# Nanobody replacements against a Novosphingobium dihydrolipoamide acyltransferase

The target was the dihydrolipoamide acyltransferase (E2) component of the Novosphingobium pyruvate/2-oxoglutarate dehydrogenase complex, possibly a single domain of it.

Target sequence: MAVEILLPQTTPTAQRDRVTRWFAHDGDTVREGEPLFALESGNNTIAAPASGVLKINASSDASYEVGTVLGYID

Starting nanobody, numbered sequentially: QVQLQESGGGLVQAGSSLRLACAATGSTSHIFIMGWYRQAPGKQRGMVAIILIGGITDYADSVKGRFTISRDNAKNTVYLQMNSLKPEDTATYYCHALRWRFRGRRASVEVYWGQGTQVTVSS

Structure prediction before any mutation:
């Protein structure tokens, strides 16, 4: 069952954030809890929510609305 | 909802040690990072140490070798052992947690902060 990865809201009023980088590549196998991507706001590192094969929809160094599907883990 | 409660702050002399604790209560499933940030007067809040659920840790350069973060998974509690304290470590220390929230197949992140505990290091 694929897990959708949504761009998180890091402050109560945030509407957008920038994905500064991904720590894995499209098609990589990732494990739950390992670093997955970084956000500009607060220099937050976001861990993988599940183990599986990563599909990246959102390029690095780009800004998106909170709730945008950044990718999947299947 | 997650509540974070810090403890262990205080006033100590340079060279001393302190141990901070942060207990997470409430909806604590799927917390994937806990850690500590600090803010001194006139400075921005900055990362001190974080620990991921898999055990990976990261530290600010200024504290490497002196501070150690650890986690008691059974108690949902993170600790910061602070050795060889310096006056420049003086700050309010905030517990920090990130939690996955699942609504069906959708995973989003919730961000939590504690109220802060004061650490003051006198020379």
């Amino acid at each position: 069952m694929a897990v959708e990865i949504l761009l998180p809201q890091t402050t109560p009023t945030a509407q957008r954030d920038r994905v500064t980088r991904w720590f894995a590549h499209d098609g990589d196998t990732v494990r739950e809890g390992e670093p997955l991507f970084a956000l500009e706001s607060g220099n937050n590192t976001i861990a993988a929510p599940a183990s599986g094969v990563l599909k990246i929809n959102a390029s690095s160094d780009a800004s998106y609305e909170v709730g945008t599907v950044l990718g999947y883990i299947d | 909802q997650v509540q974070l409660q810090e403890s262990g702050g205080g006033l100590v002399q340079a060279g001393s040690s302190l141990r901070l604790a942060c207990a997470a209560t409430g909806s604590t499933s799927h917390i994937f990072i806990m850690g500590w940030y600090r803010q001194a007067p006139g400075k921005q809040r900055g990362m001190v140490a974080i620990i991921l659920i898999g055990g990976i840790t990261d530290y600010a350069d200024s504290v490497k070798g002196r501070f150690t973060i650890s986690r008691d998974n059974a108690k949902n509690t993170v600790y910061l052992q602070m050795n060889s304290l310096k006056p420049e470590d003086t700050a309010t220390y905030y517990c920090h947690a990130l939690r996955w929230r699942f609504r069906g197949r959708r995973a989003s992140v919730e961000v939590y902060w504690g109220q802060g505990t004061q650490v003051t290091v006198s020379s």

All structures and outcomes here were predicted by computer, and none was checked by experiment.

## 1. Ala107Asp

The baseline, meaning the best design so far, was initially the starting nanobody. Its CDR3 residue Ala107 made backbone-to-backbone hydrogen bonds with target Glu4 and Leu6 and rested against Pro49. The complex with Ala107Asp was predicted to be far looser than the baseline's.

No reliable binding arrangement emerged. A carboxylate probably fitted poorly where the backbones ran so close, next to a nonpolar proline and an acidic glutamate.

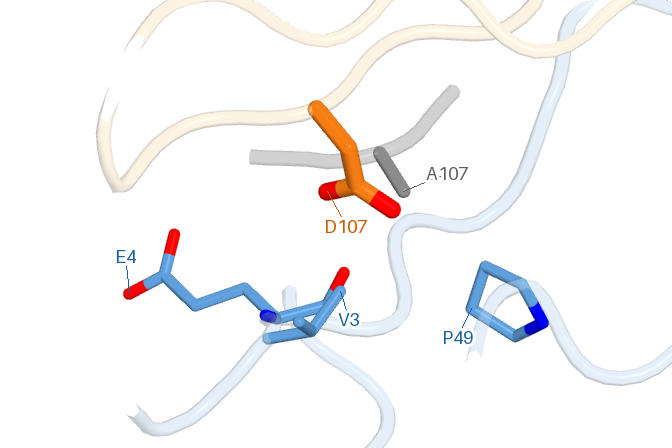
Ala107Asp near target Val3, Glu4 and Pro49, with the old side chain gray, the new one orange and target residues blue. Each close-up shows one of several predicted models, with close polar atoms joined by dashes; the text goes by what most predictions agree on, which may be fewer bonds.

## 2. Val109Trp

Further along CDR3, Val109 leaned on target Pro8. With Val109Trp included, the binder was expected to fall far short of the baseline.

The model could not place it with confidence. The large, rigid indole may have needed more room than this spot offered.

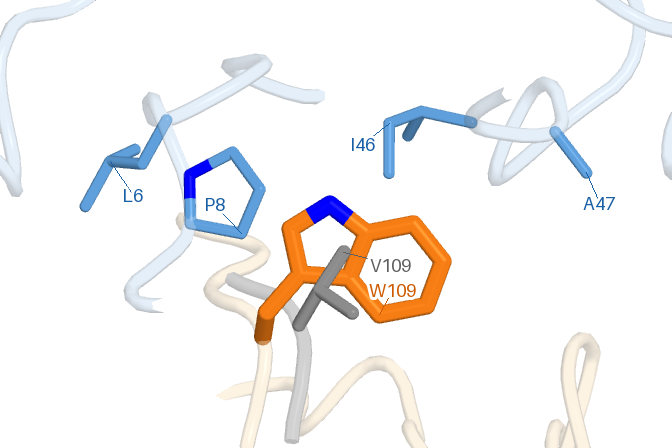
Val109Trp with target Leu6, Pro8, Ile46 and Ala47.

## 3. Ile53Leu

Ile53, in CDR2, only grazed target Gly33. Judged against the baseline, Ile53Leu brought essentially no change in predicted binding.

Leucine found no lasting contact, and binder Trp100 lost touch with target Ala48. Neither contact seemed to matter much, and Ile53 stayed.

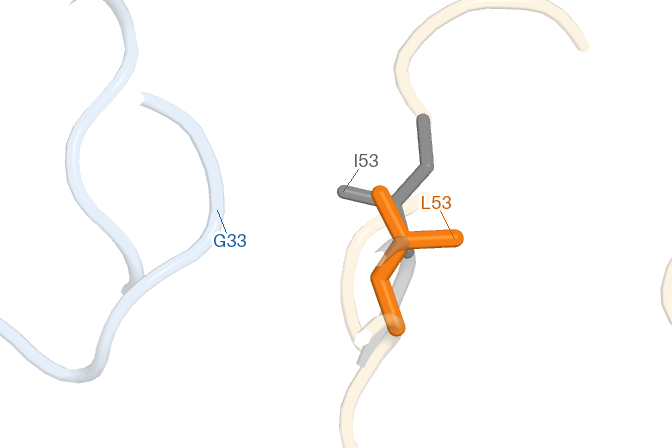
Ile53Leu beside target Gly33.

## 4. Trp100Tyr

CDR3's Trp100 lay across target Ile46, Ala47, Ala48 and Pro49, hydrogen bonding to the Ala47 backbone. The modelled complex with Trp100Tyr was about as tight as the baseline's.

Tyrosine kept that bond and the contacts with Ala47 and Pro49, though binder Ala107 lost its backbone bond to target Leu6. A smaller ring with a hydrogen bond donor apparently covered the essentials, but the replacement was not kept.

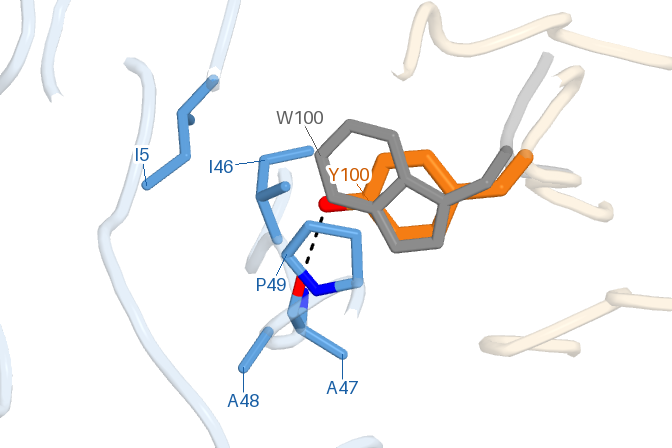
Trp100Tyr among target Ile5, Ile46, Ala47, Ala48 and Pro49.

## 5. Ile56Thr

Ile56, in CDR2, sat against target Pro35. Carrying Ile56Thr, the binder was predicted to track the baseline closely.

The shorter, more polar threonine made no persistent contact, which suggested that this position contributed little. The baseline was unchanged.

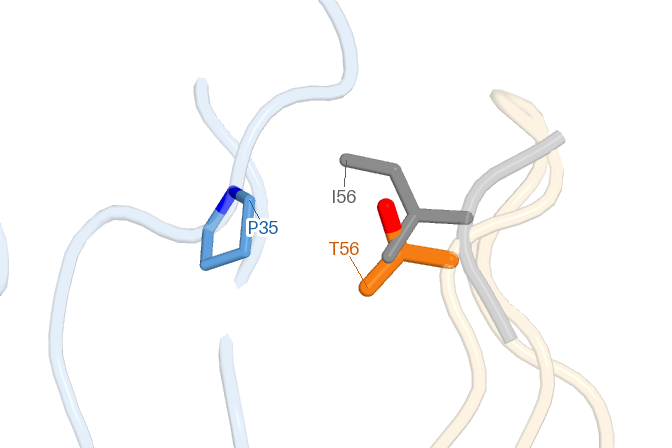
Ile56Thr beside target Pro35.

## 6. Val109Met

This design returned to Val109, the binder's contact with target Pro8. Relative to the baseline, Val109Met left computed binding about the same.

Methionine still reached Pro8. Binder Phe32 traded target Ile46 for Glu32, binder Ile33 picked up Ile46, and Trp100 lost target Ala48. A flexible chain could presumably adapt where tryptophan could not, but with no gain, valine remained.

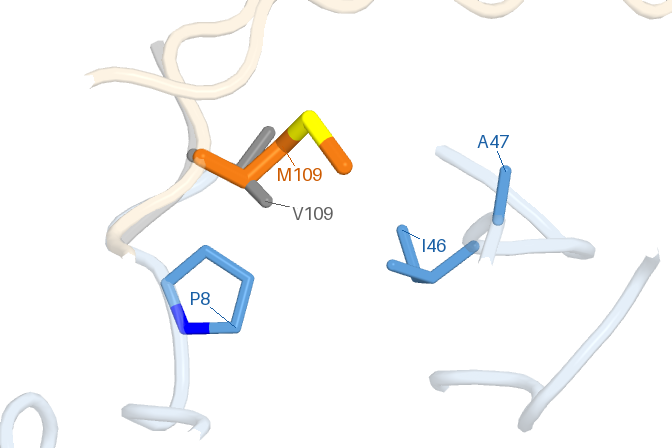
Val109Met with target Pro8, Ile46 and Ala47.

## 7. Arg105Tyr/Arg106Tyr

In CDR3, Arg105 touched target Met1 and shared a backbone hydrogen bond with Glu4. Arg106 lay along target Glu4 and Leu6 and formed a salt bridge with Glu4. The complex bearing Arg105Tyr/Arg106Tyr was predicted to be much looser than the baseline's.

No dependable docking was found. Losing the salt bridge was a plausible cause, as was crowding by the rings, but the two replacements could not be judged separately.

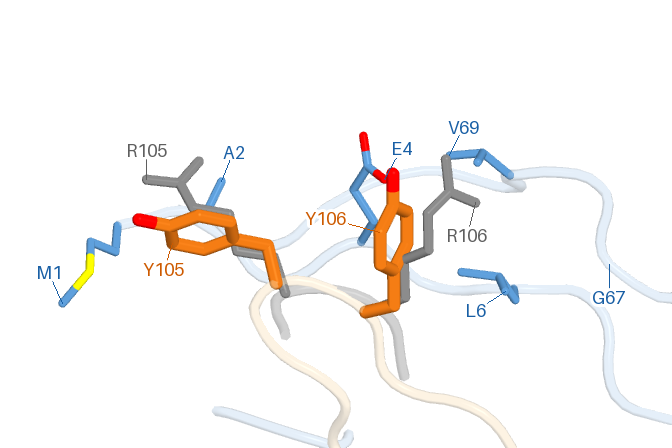
Arg105Tyr/Arg106Tyr near target Met1, Ala2, Glu4, Leu6, Gly67 and Val69.

## 8. Leu52Tyr

Leu52, in CDR2, made a nonpolar contact with target Pro35. With Leu52Tyr in place, the binder was expected to perform much like the baseline.

Tyrosine held on to Pro35 and also reached target Thr45. Aromatic rings often sit well against proline, which may explain the tolerance. The added contact brought no evident benefit, so leucine was retained.

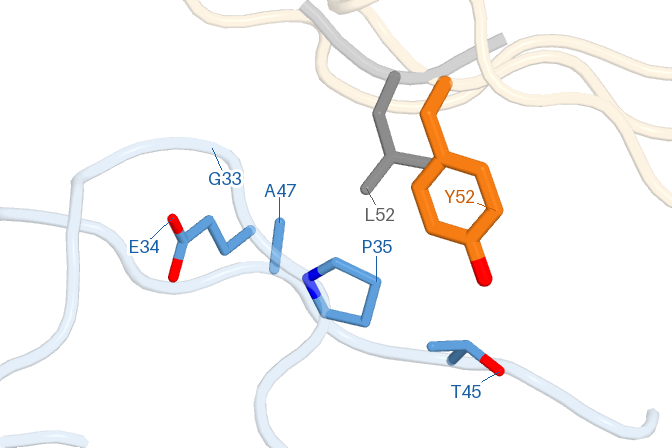
Leu52Tyr with target Gly33, Glu34, Pro35, Thr45 and Ala47.

## 9. Phe32Tyr

CDR1's Phe32 rested on target Ile46 and Ala47. Compared with the baseline, Phe32Tyr made no real difference to predicted binding.

Tyrosine hydrogen bonded to target Glu32 and touched Glu32, Gly33 and Ala47. Binder Ile33 took over Ile46, while Trp100 lost target Ala48. The new bond may only have replaced bonds to water, and Phe32 stayed.

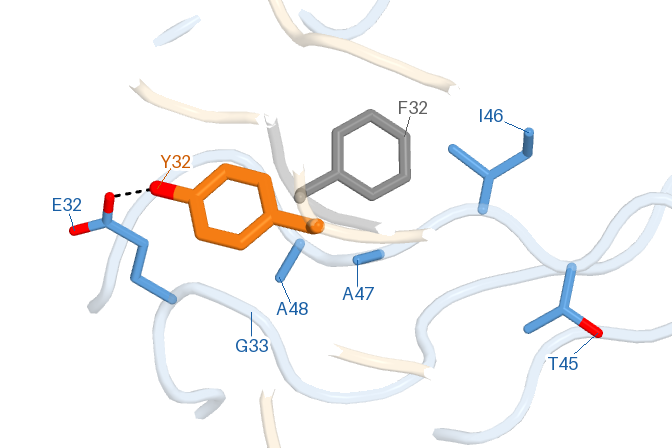
Phe32Tyr among target Glu32, Gly33, Thr45, Ile46, Ala47 and Ala48.

## 10. Ile33Glu

Next in CDR1, Ile33 contacted target Thr45. The complex with Ile33Glu was predicted to be tighter than the baseline's, and this design became the new baseline.

Glutamate only brushed target Asn44 and Thr45, so its contacts did not explain the gain. A polar side chain may simply have suited these polar neighbors better.

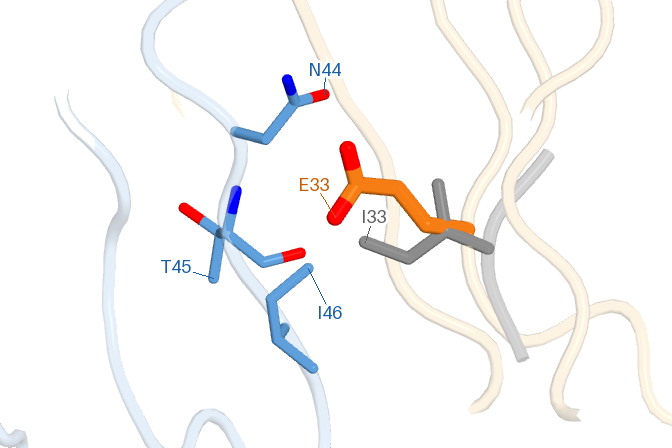
Ile33Glu near target Asn44, Thr45 and Ile46.

## 11. Trp100His

In the Glu33 baseline, binder Trp100 touched target Glu32, Gly33, Ala47, Ala48 and Pro49, still hydrogen bonding to the Ala47 backbone. With Trp100His added, the binder was predicted to outbind the baseline by a wide margin, and the replacement was carried forward.

Histidine kept the bond and touched just Ala47 and Pro49. Its compact ring may have let the loop settle better. However, tyrosine had made the same contacts without a gain, albeit before Ile33Glu, so contacts alone did not account for the result.

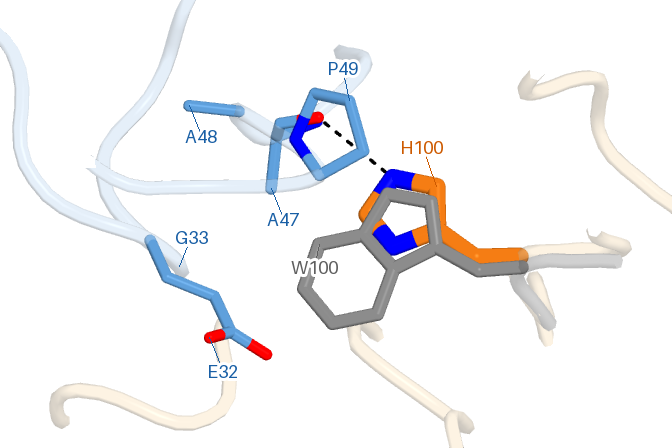
Trp100His with target Glu32, Gly33, Ala47, Ala48 and Pro49.

## 12. Leu52Val/Ala107Met

Binder Leu52 now touched target Pro35 and Thr45, while Ala107 still paired with the Glu4 and Leu6 backbone beside Pro49. Against the baseline, Leu52Val/Ala107Met sharply diminished predicted binding.

The binder's placement became uncertain. Valine may have been too short, or methionine too large. The latter would agree with Ala107Asp, though neither replacement was tried alone.

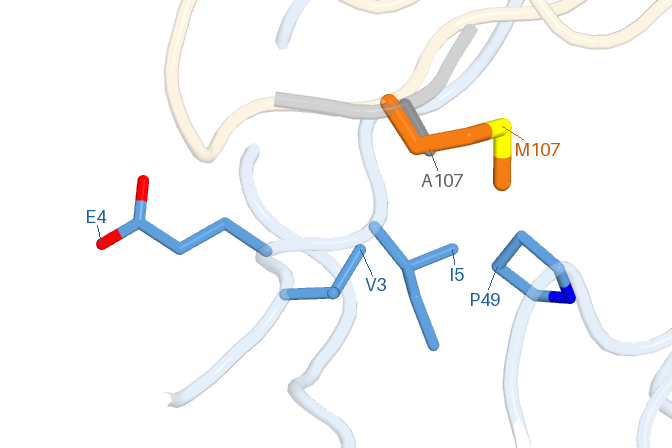
Ala107Met near target Val3, Glu4, Ile5 and Pro49.

## 13. Leu52Gln/Val109Met

Here the binder's Leu52, on target Pro35 and Thr45, was replaced along with Val109, by now on Pro8 and Ile46. The modelled complex with Leu52Gln/Val109Met was far looser than the baseline's.

No convincing arrangement was obtained. Since Val109Met alone had been neutral, the polar glutamine was the likelier cause, although that earlier comparison used a different baseline.

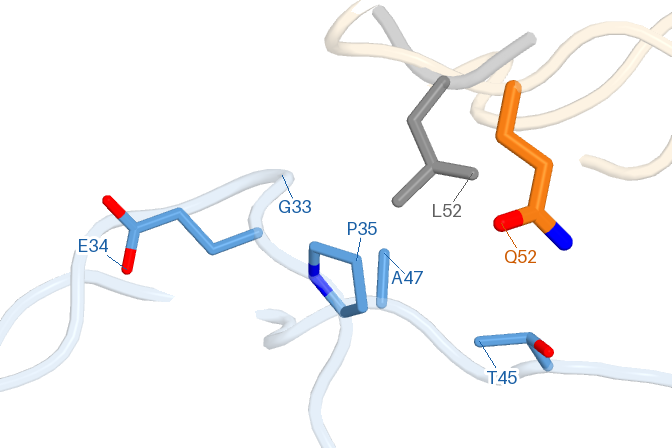
Leu52Gln with target Gly33, Glu34, Pro35, Thr45 and Ala47.

## 14. Leu52Asp

This design changed only binder Leu52, which covered target Pro35 and Thr45. With Leu52Asp, the binder was expected to underperform the baseline badly.

Its position on the target could not be settled. Aspartate offered little nonpolar surface to the proline and put a negative charge near target Glu34, and either could have hurt.

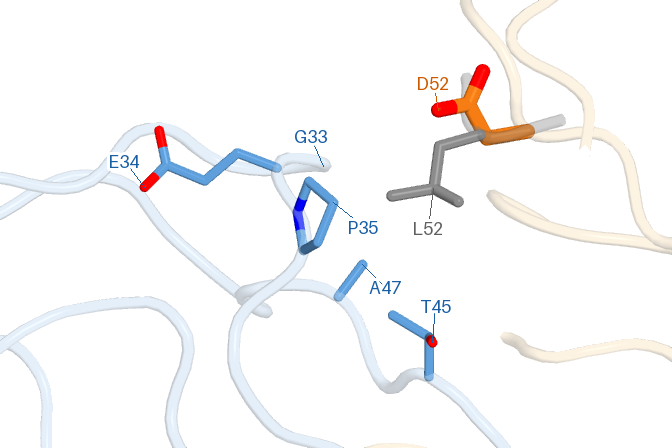
Leu52Asp with target Gly33, Glu34, Pro35, Thr45 and Ala47.

## 15. His96Gln/Leu98Ala

Early in CDR3, His96 hydrogen bonded to target Asn44, and Leu98 lay against the same residue. Judged against the baseline, His96Gln/Leu98Ala weakened predicted binding and was dropped.

Neither new side chain stayed in contact with the target. The hold on Asn44 therefore appeared useful, though the share of each position was unresolved.

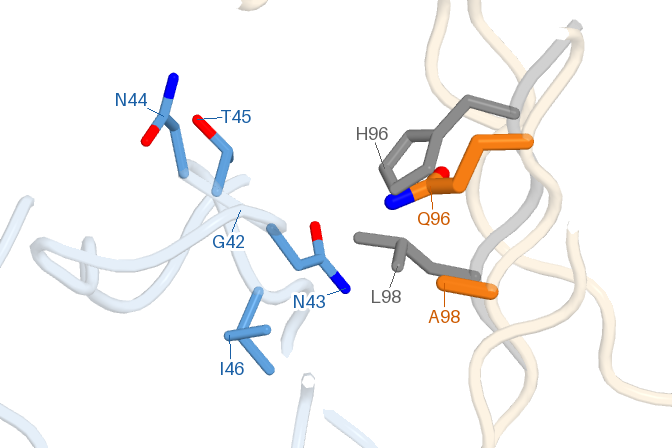
His96Gln/Leu98Ala near target Gly42, Asn43, Asn44, Thr45 and Ile46.

## 16. Leu52His

Binder Leu52, against target Pro35 and Thr45, was again replaced alone. The complex bearing Leu52His was computed to be much looser than the baseline's.

Histidine left Pro35 and only skimmed Thr45. Binder Ile56 also lost Pro35, and framework Tyr37 no longer rested on target Gly42. Taken together, the variants suggested that position 52 needed a sizeable nonpolar surface, which leucine and, on the earlier baseline, tyrosine supplied.

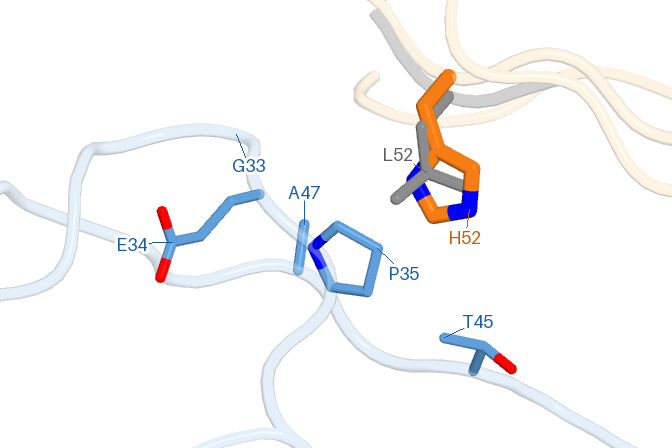
Leu52His with target Gly33, Glu34, Pro35, Thr45 and Ala47.

## 17. Ile56Val/Ser108Thr

Binder Ile56 touched target Pro35, while Ser108 in CDR3 made only glancing contact with target Leu6 and Pro8. With Ile56Val/Ser108Thr included, the binder was predicted to outbind the baseline, and both replacements were kept.

Valine maintained the Pro35 contact, and threonine lightly touched Leu6, Leu7 and Pro8. Threonine's branched side chain might have steadied the extended backbone beside Ala107, but the contacts changed little and neither replacement could be credited alone.

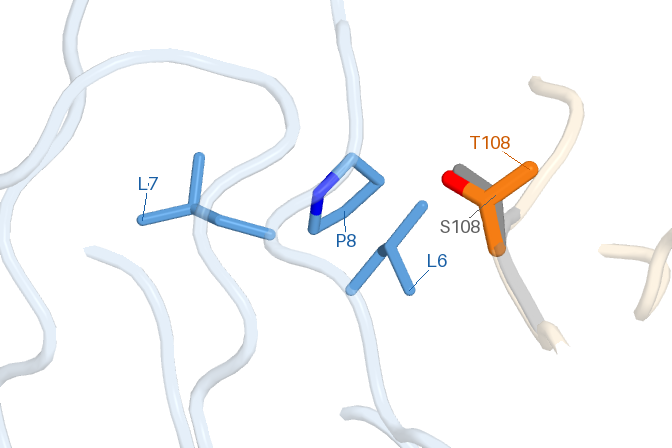
Ser108Thr beside target Leu6, Leu7 and Pro8.

## What the predictions favored for this target

The best design overall carried Ile33Glu/Ile56Val/Trp100His/Ser108Thr. It was predicted to bind far better than the starting nanobody, with a confidently modelled interface.

Final sequence: QVQLQESGGGLVQAGSSLRLACAATGSTSHIFEMGWYRQAPGKQRGMVAIILIGGVTDYADSVKGRFTISRDNAKNTVYLQMNSLKPEDTATYYCHALRHRFRGRRATVEVYWGQGTQVTVSS

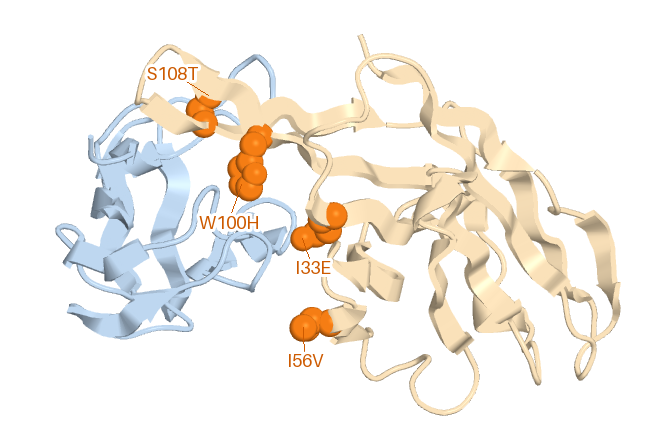
The whole final complex, with the target pale blue, the binder pale orange and side chains that differ from the start as orange spheres.

The predictions favored a CDR3 whose backbone paired with target Glu4 and Leu6 through binder positions 105 and 107. That stretch did best with a small alanine at 107 and its arginines intact, Arg106 providing the salt bridge to Glu4. Target Pro8 suited a moderate aliphatic side chain at 109, with binder Val111 nearby on target Thr10.

Around target Ala47 and Pro49, the preference was for a ring at binder position 100 that could hydrogen bond to the Ala47 backbone, with histidine doing best. Binder Phe32 and Phe102 supplied neighboring aromatic contacts. Target Pro35 called for a substantial, largely nonpolar residue at 52, while 53 and 56 tolerated the modest changes tried. Near target Asn44 and Thr45, glutamate was favored over isoleucine at binder position 33, as was keeping His96 and Leu98 together. Framework Tyr37 added a hydrogen bond to the target's Gly42 backbone.

The predictions argued against aspartate or histidine at 52, aspartate at 107, tryptophan at 109 and paired tyrosines at 105 and 106. Valine or glutamine at 52 and methionine at 107 were also suspect, though seen only in combinations. Extra contacts alone were a poor guide, since the largest predicted gain came from a smaller side chain that touched less of the target.